# Substitutions in a helical minibinder against an archaeal phosphoesterase

The starting design was a 66-residue minibinder that laid two helices and their connecting loop against a phosphoesterase from Archaea.

Target sequence: MKIVIISDSHDNRDNILKTVSIINERKLDMLIHCGDYVAPFVKRWFDKLDDSIKKNFYGVFGNNDGERLFLKKNLGQICQFTENSNELILECEGKRIFATHMLKPATIEALANSGNFDIILYGHTHQLQQKKMDNGVLILNPGEICGYLTGNSTFGIINTNKMDIEIISL

Starting binder: SLLERYERIRRFYVRRIRMLEKLIKEVEEDPDDEDYYYYHRYFRRRLREARRSLRRVERILRRLRQ

Here is the predicted structure of the unmutated complex.
């Protein structure tokens, strides 16, 4: 299974639409957004995802997502938010996935060494970071879709069969 | 350095302001949208906030360059 990991899109229409186009063209299987969308207006752009990927679109809220009720009303029509919406725990094809927006380095280390997760996803810093630990756990911050902070717009694709990470620059 | 940090913050707000201006135009192209007034007010508020923040950062940068 090929899972797309995005974060920190911050209403950047152009980069969201580019990302959606790549997801559709490459026929990827699942999308996880690690938070900071931000306006409910973003549904207009994510609505262009193919129907197959919309059934496997998951998200958590970030620290800048202030209109959460509207986000759930609008984007929630195609994106699955958990009840508390601050963290996502999934199992897909035997891989255990943890996703949230903000993770401190010590917490990342604790989660990665817990034996409970195979894939750990976060955002917030806008900085691309990727690691495969000796125990096989993948850790990914996909960077920022928006490009406002770093000037680099990136996202990640995890292949669960190979347990590897591909980085796409927009 | 402190100067490099504020230069990055300045570029962040310049880029965000440019996108917010585009988004306001996009909202204005569809005035029949059920949520038109909400989106128009929302993005205009965000633009005003971003412009205010940019002015503050530019003031800090002028002081750092003296």
């Amino acid at each position: 299974m090929k899972i797309v990991i995005i974060s920190d899109s911050h209403d950047n229409r152009d980069n969201i639409l580019k990302t959606v186009s790549i997801i559709n063209e490459r026929k990827l299987d699942m999308l996880i957004h690690c938070g900071d969308y931000v306006a409910p207006f973003v549904k207009r752009w994510f609505d262009k995802l193919d129907d197959s990927i919309k059934k496997n679109f998951y998200g958590v809220f970030g620290n800048n997502d202030g209109e959460r009720l509207f986000l759930k009303k609008n984007l929630g029509q195609i994106c699955q938010f958990t009840e508390n919406s601050n963290e996502l725990i999934l199992e897909c094809e035997g891989k255990r996935i943890f996703a949230t927006h903000m993770l401190k380095p010590a917490t990342i280390e604790a989660l990665a060494n817990s034996g409970n997760f195979d894939i750990i996803l976060y955002g917030h810093t806008h900085q691309l970071q990727q690691k495969k630990m000796d125990n096989g756990v993948l850790i990914l911050n996909p960077g920022e879709i928006c490009g406002y902070l770093t000037g680099n717009s990136t996202f990640g694709i995890i292949n669960t069969n190979k347990m590897d990470i591909e980085i796409i620059s927009l | 350095s402190l100067l490099e940090r504020y230069e990055r913050i300045r570029r962040f707000y310049v880029r965000r302001i440019r996108m917010l201006e585009k988004l306001i135009k996009e909202v204005e192209e569809d005035p029949d949208d059920e949520d038109y007034y909400y989106y128009h007010r929302y993005f205009r508020r965000r633009l005003r906030e971003a412009r205010r923040s940019l002015r503050r950062v530019e003031r800090i940068l002028r002081r750092l360059r003296q």

On the binder's first helix, F12, R15, R16 and M19 gathered around target Y148, while K22 and E26 formed salt bridges with charged residues of the target. Two aspartates in the binder's loop paired with target R44. The second helix placed Y38, Y39, Y42 and F43 over the target loop containing A39, P40 and F41.

All structures and outcomes described here were computed, and none has been tested experimentally. Each step modified the parent sequence, meaning the best design up to that point.

## 1. L23F

Binder L23, on the first helix, rested against target W45 and was replaced by phenylalanine. The substitution was predicted to diminish binding and was dropped. The variant could not be placed reliably on the target, so its contacts were unknown. A rigid ring may have been too bulky for the space that leucine occupied.

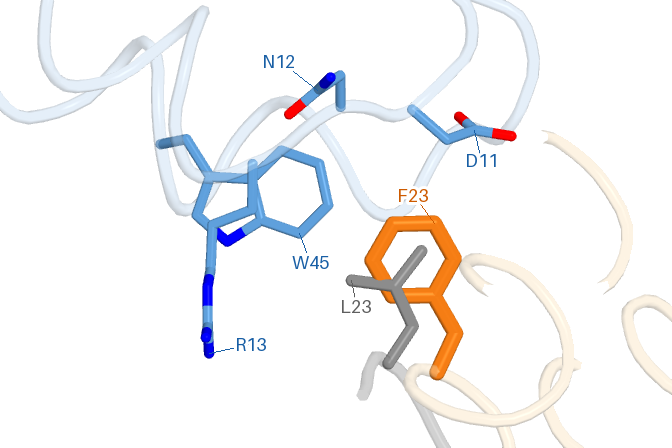
L23F near target D11, N12, R13 and W45, with the old side chain in gray, the new one in orange and target residues in blue. Dashes in these pictures mark polar contacts in a single prediction; some don't hold up in repeat predictions, and the text doesn't count them.

## 2. M19F

Phenylalanine replaced binder M19, a first-helix residue lying against target N12, D14 and Y148. Predicted affinity was much lower, and the parent sequence stayed unchanged. No dependable binding arrangement emerged. One possibility is that a stiff, wholly nonpolar ring could neither adapt as methionine did nor satisfy the polar groups around it.

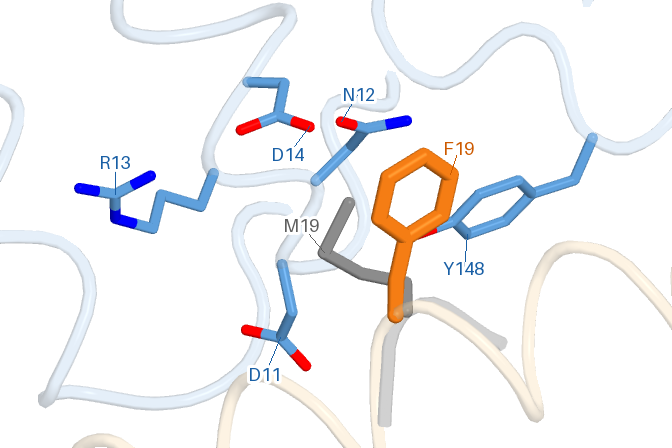
M19F beside target D11, N12, R13, D14 and Y148.

## 3. D33N

In the binder's loop, D33 formed a salt bridge with target R44. Changing it to asparagine, similar in shape but uncharged, was predicted to be neutral, and aspartate was retained.

N33 only grazed target R44. Elsewhere, binder Y42 gained contact with target E67, and binder Y39 lost its hydrogen bond to target N74. This particular salt bridge appeared dispensable, perhaps because binder D30 also paired with the same arginine.

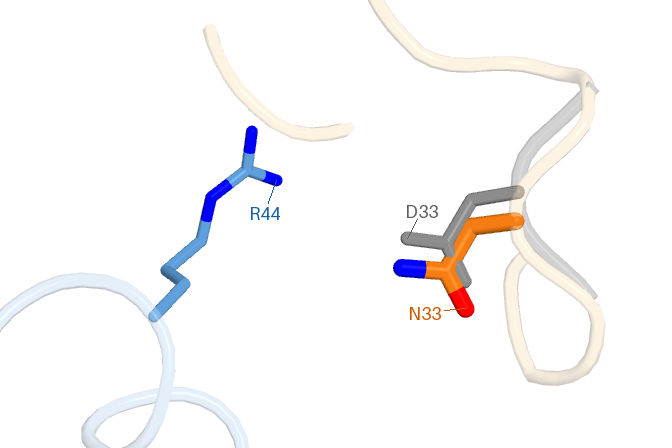
D33N next to target R44.

## 4. M19Q

Binder M19, in contact with target N12, D14 and Y148, was changed to glutamine. This was expected to hurt binding and was not kept. The modelled complex was too uncertain to show new contacts. Glutamine has about the reach of methionine, so the result suggested that polarity alone did not suit this site.

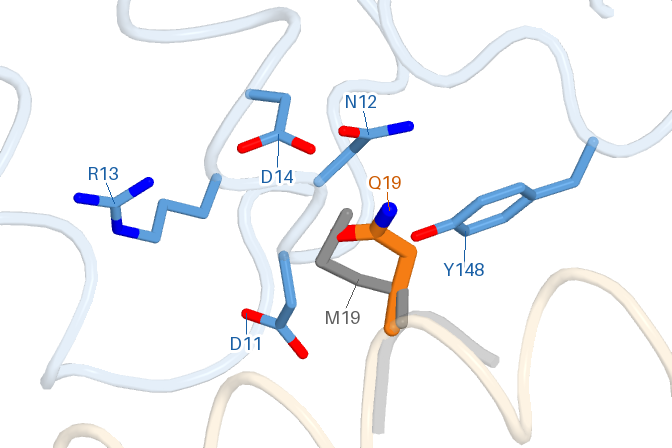
M19Q with target D11, N12, R13, D14 and Y148.

## 5. R15I+Y39W

This step altered both helices. Binder R15 lay against target Y148 and hydrogen-bonded to its backbone, while binder Y39 touched target P40 and F41 and hydrogen-bonded to N74. With isoleucine and tryptophan in their places, predicted affinity was lower, and the pair was discarded.

Both new residues kept the packing but lost the hydrogen bonds, and binder R16 lost contact with target Y148. The missing polar contacts plausibly mattered, although the cost could not be assigned to either substitution alone.

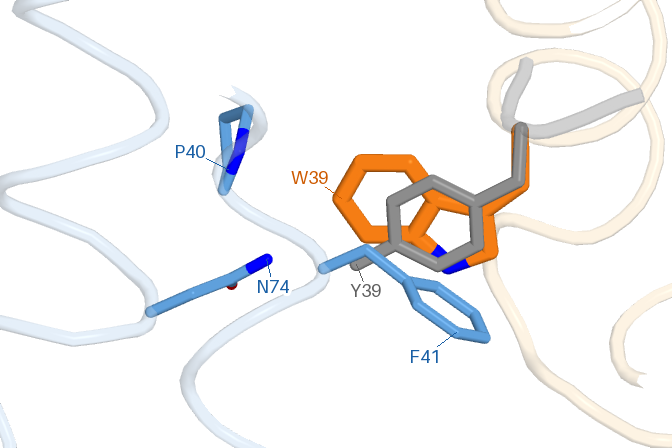
Y39W near target P40, F41 and N74.

## 6. M19Y

Tyrosine took the place of binder M19 among target N12, D14 and Y148. The substitution was predicted to boost binding, and the variant became the parent sequence.

Y19 kept all three packing partners and added hydrogen bonds to target N12 and D14 and to the backbone of R13 and D14. Since phenylalanine had fared so poorly, the hydroxyl was the likely source of the gain, with the ring holding it in position.

Other contacts shifted too. Binder R15 gained a hydrogen bond to the backbone of target L149, and binder D35 paired with target R44. Binder L23 left target W45, while binder E26 lost target F41 and R44 and approached the like-charged D14.

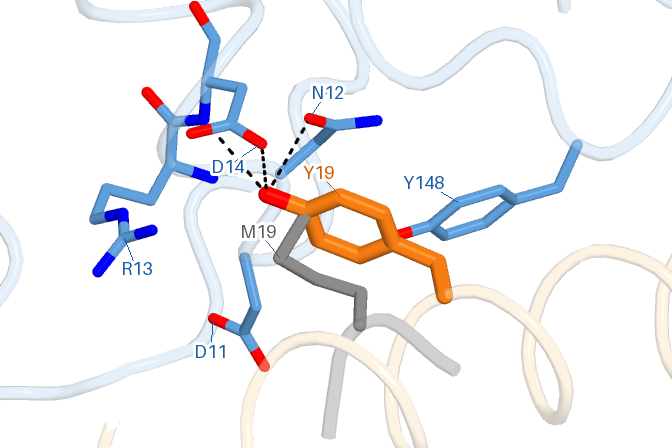
M19Y among target D11, N12, R13, D14 and Y148.

## 7. Y19D

The binder's new Y19, which hydrogen-bonded to target N12, R13 and D14 and leaned on Y148, was exchanged for aspartate. The change was predicted to be strongly deleterious, so tyrosine stayed.

D19 hydrogen-bonded to target Y148 but put a negative charge near target D14. The binder shifted, regaining contacts with target F41 and W45 while its R15 lost both backbone hydrogen bonds. Charge repulsion and the loss of tyrosine's bonding network probably both contributed.

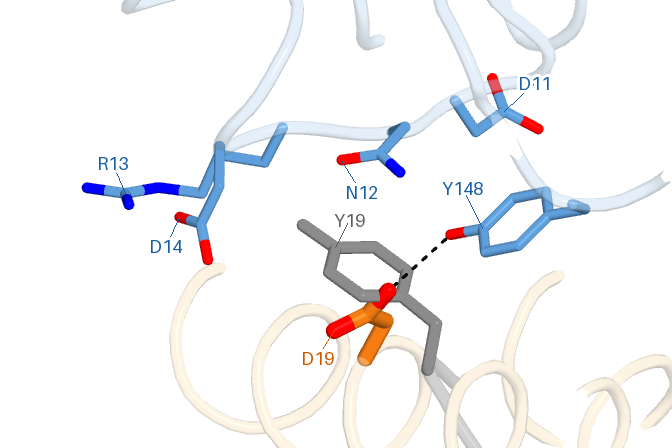
Y19D alongside target D11, N12, R13, D14 and Y148.

## 8. F12I+F43W

Binder F12, on the first helix, touched target Y148 and L149, and binder F43, on the second, now touched target F41 and W45. Replacing them with isoleucine and tryptophan was expected to reduce affinity sharply, and neither was carried forward.

No reliable placement was obtained. Removing one ring and enlarging the other could have spoiled the fit at either hydrophobic patch, but the two effects were not separated.

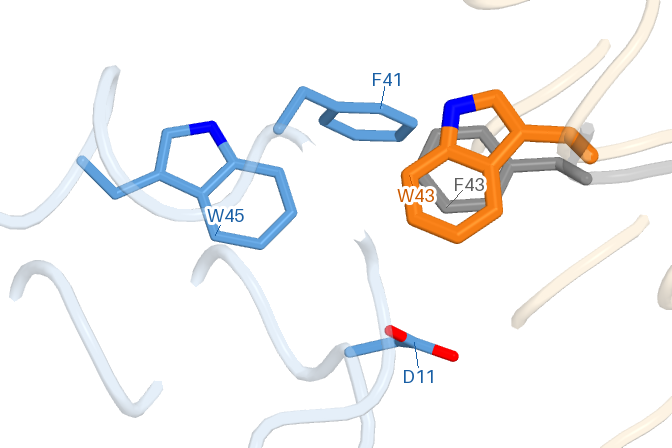
F43W near target D11, F41 and W45.

## 9. R15T

Threonine replaced binder R15, which ran along target Y148 and hydrogen-bonded to the backbone of Y148 and L149. Predicted affinity was far lower, and arginine was retained.

The variant's position on the target was uncertain. Threonine was probably too short to reach those backbone groups, and its branched side chain also tends to be unfavorable in helices.

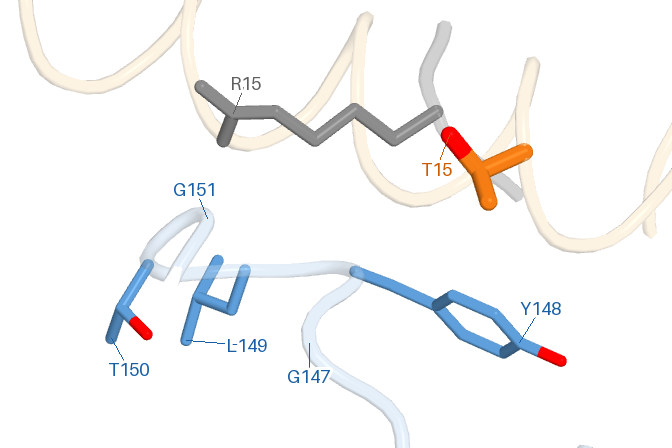
R15T beside target G147, Y148, L149, T150 and G151.

## 10. R8F

Binder R8, early in the first helix, only brushed target L149 and was changed to phenylalanine. This was predicted to diminish binding greatly and was not adopted. F8 made equally marginal contact, and the only other difference was that binder E26 no longer sat close to target D14. The contacts did not explain the loss.

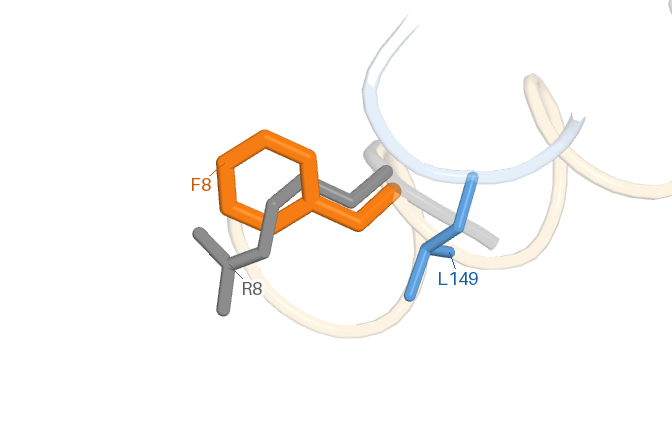
R8F next to target L149.

## 11. Y38E+Y39M

Two neighboring tyrosines on the binder's second helix became glutamate and methionine. In the parent sequence both lay against target F41, and Y39 also touched and hydrogen-bonded to target R44. Together the substitutions were expected to enhance affinity, and both were carried forward.

E38 still contacted target F41, and M39 contacted F41 and R44 without the hydrogen bond. Binder E26 was no longer close to target D14. Slimmer, flexible side chains may have fitted better around the target's ring, though neither substitution could be credited individually.

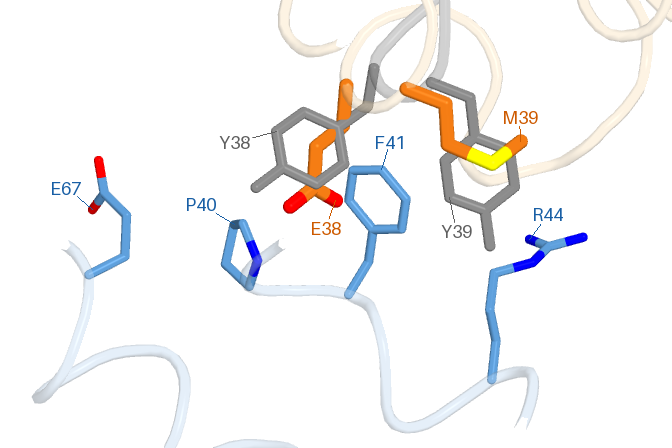
Y38E+Y39M with target P40, F41, R44 and E67.

## 12. Y19R

Arginine was substituted for binder Y19, the hydrogen-bonding partner of target N12, R13 and D14. It was predicted to be deleterious, leaving the parent sequence as it was.

R19 formed a salt bridge with target D14 and touched N12 and Y148, and binder R45 paired with target E67. However, the tyrosine's hydrogen bonds disappeared, and binder Y42 lost its hold on target D11. Complementary charge apparently could not replace that network.

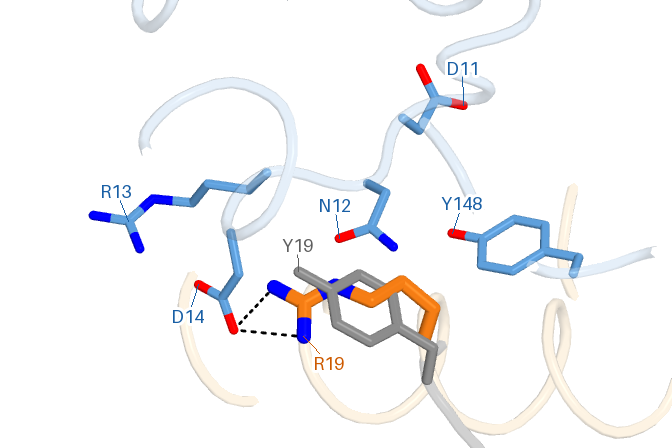
Y19R near target D11, N12, R13, D14 and Y148.

## 13. R16L+F43L

Leucine replaced both binder R16, which rested on target Y148, and binder F43, which met target F41 and W45. Predicted affinity was about the same, and the pair was not kept.

L16 preserved the contact with target Y148, whereas L43 reached only F41. Binder F12 picked up target H126 and binder R46 paired with target D11, but hydrogen bonds to target N12 and the A39 backbone were lost. Gains and losses may have cancelled.

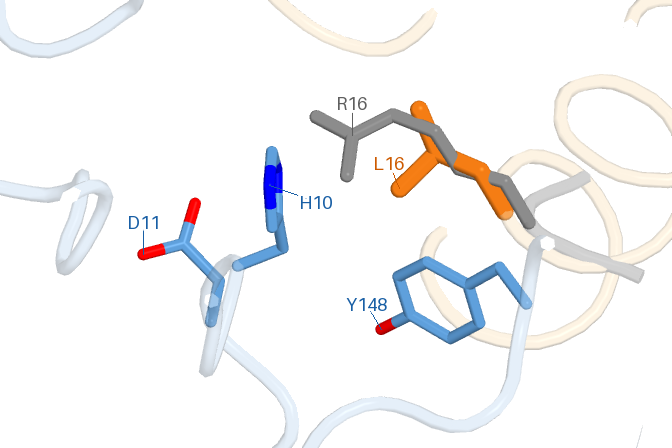
R16L beside target H10, D11 and Y148.

## 14. R8L

Binder R8, with its glancing contact to target L149, was changed to leucine. The substitution was predicted to be beneficial and entered the parent sequence.

L8 also scarcely reached target L149, so the contacts offered no explanation. Leucine favors helices and might have suited this edge position better than the bulkier phenylalanine, but hydrophobicity alone could not account for both results.

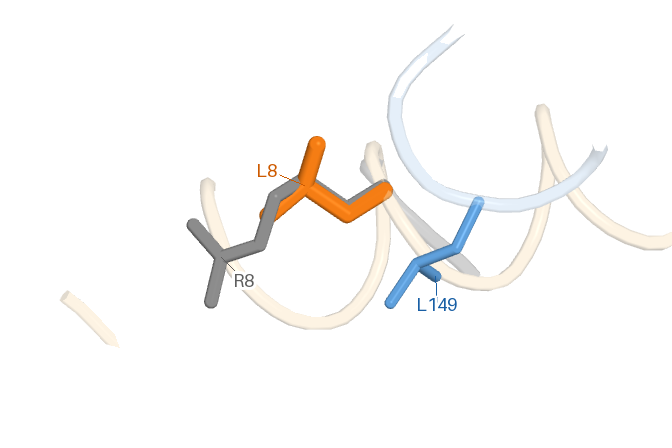
R8L next to target L149.

## 15. E29A

Binder E29, at the end of the first helix, had no persistent contact with the target. Shortening it to alanine was expected to make little difference to binding, and glutamate stayed. A29 found no steady partner either, consistent with a position outside the interface.

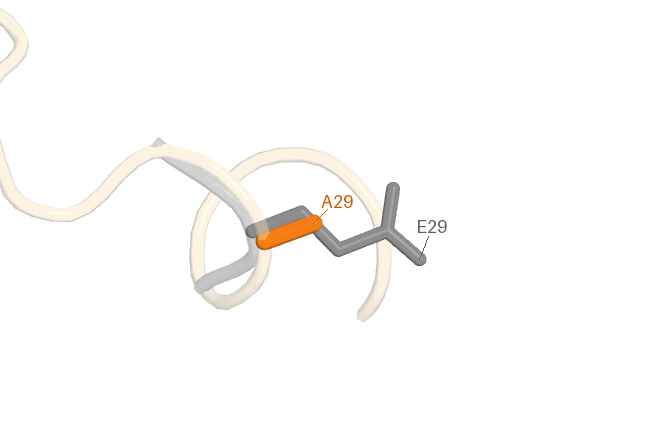
E29A on the binder, with no target residue close enough to be drawn.

## 16. Y19H

Histidine replaced binder Y19, which sat against target Y148 and bonded to N12, R13 and D14. Predicted affinity was lower, and tyrosine was kept.

H19 preserved the packing, but only the hydrogen bond to the target R13 backbone survived. Binder R15 also lost its bond to target L149, and binder Y42 lost target D11. The smaller ring probably could not carry a polar group as far as tyrosine did.

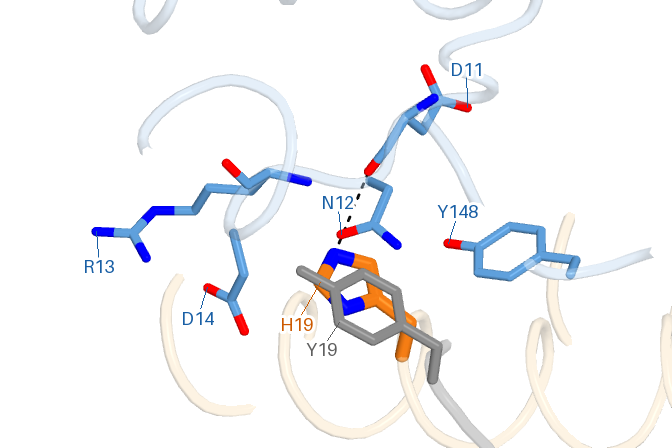
Y19H among target D11, N12, R13, D14 and Y148.

## 17. K25R

Binder K25, a first-helix residue with no lasting target contact, became arginine. The exchange was predicted to be neutral and was not adopted. R25 likewise made no steady contact, and keeping the same charge away from the interface presumably changed little.

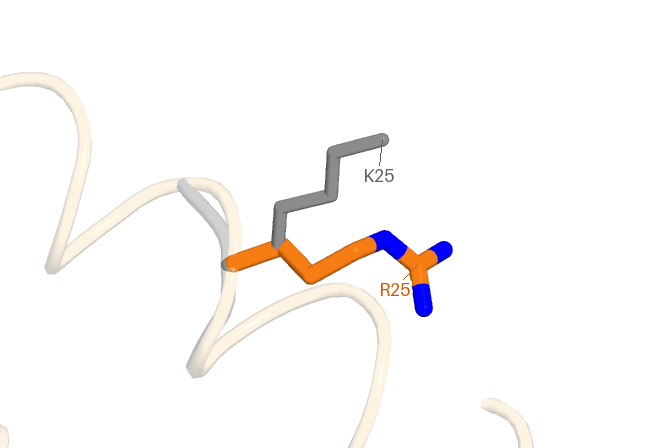
K25R on the binder, with no target residue near enough to be shown.

## The final design and what the predictions favored

The best design came from step 14 and carried R8L+M19Y+Y38E+Y39M. Its modelled interface was confident, and it was predicted to bind far better than the starting design.

Final binder: SLLERYELIRRFYVRRIRYLEKLIKEVEEDPDDEDYYEMHRYFRRRLREARRSLRRVERILRRLRQ

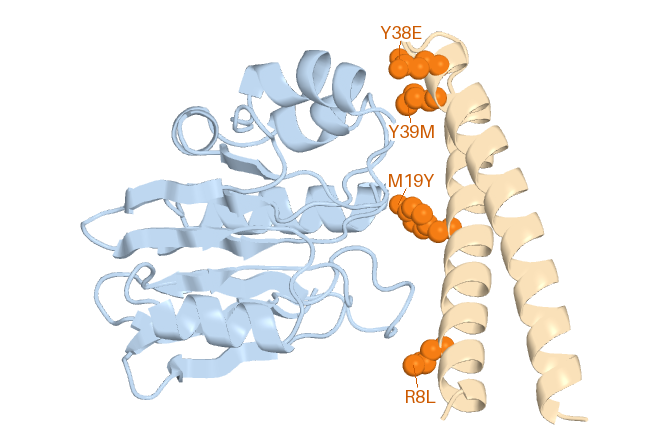
The final complex, with the target in pale blue, the binder in pale orange and side chains that differ from the start as orange spheres.

The clearest preference was for tyrosine at binder position 19, where it packed against target Y148 and hydrogen-bonded to N12, R13 and D14. Methionine, phenylalanine, glutamine, histidine, arginine and aspartate were all less favored. The predictions also favored arginine at binder position 15, long enough to bond to the backbone of target Y148 and L149, with binder F12 covering the same loop.

Target F41 was the other focus, surrounded by binder E38, M39, Y42 and F43. Glutamate and methionine were preferred as a pair over two tyrosines, and leucines at binder positions 16 and 43 were tolerated together. Binder Y42, never varied, also hydrogen-bonded to target D11 and the A39 backbone. Salt bridges lined the edges, joining binder K22 to target D14, binder E26 to target R13, binder D33 and D35 to target R44, and binder R45 to target E67. At binder position 8, leucine was favored for reasons that remained unclear.

The predictions argued against phenylalanine at binder positions 8, 19 and 23, the F12I+F43W pair, a short side chain at position 15, and a negative charge at position 19 facing target D14.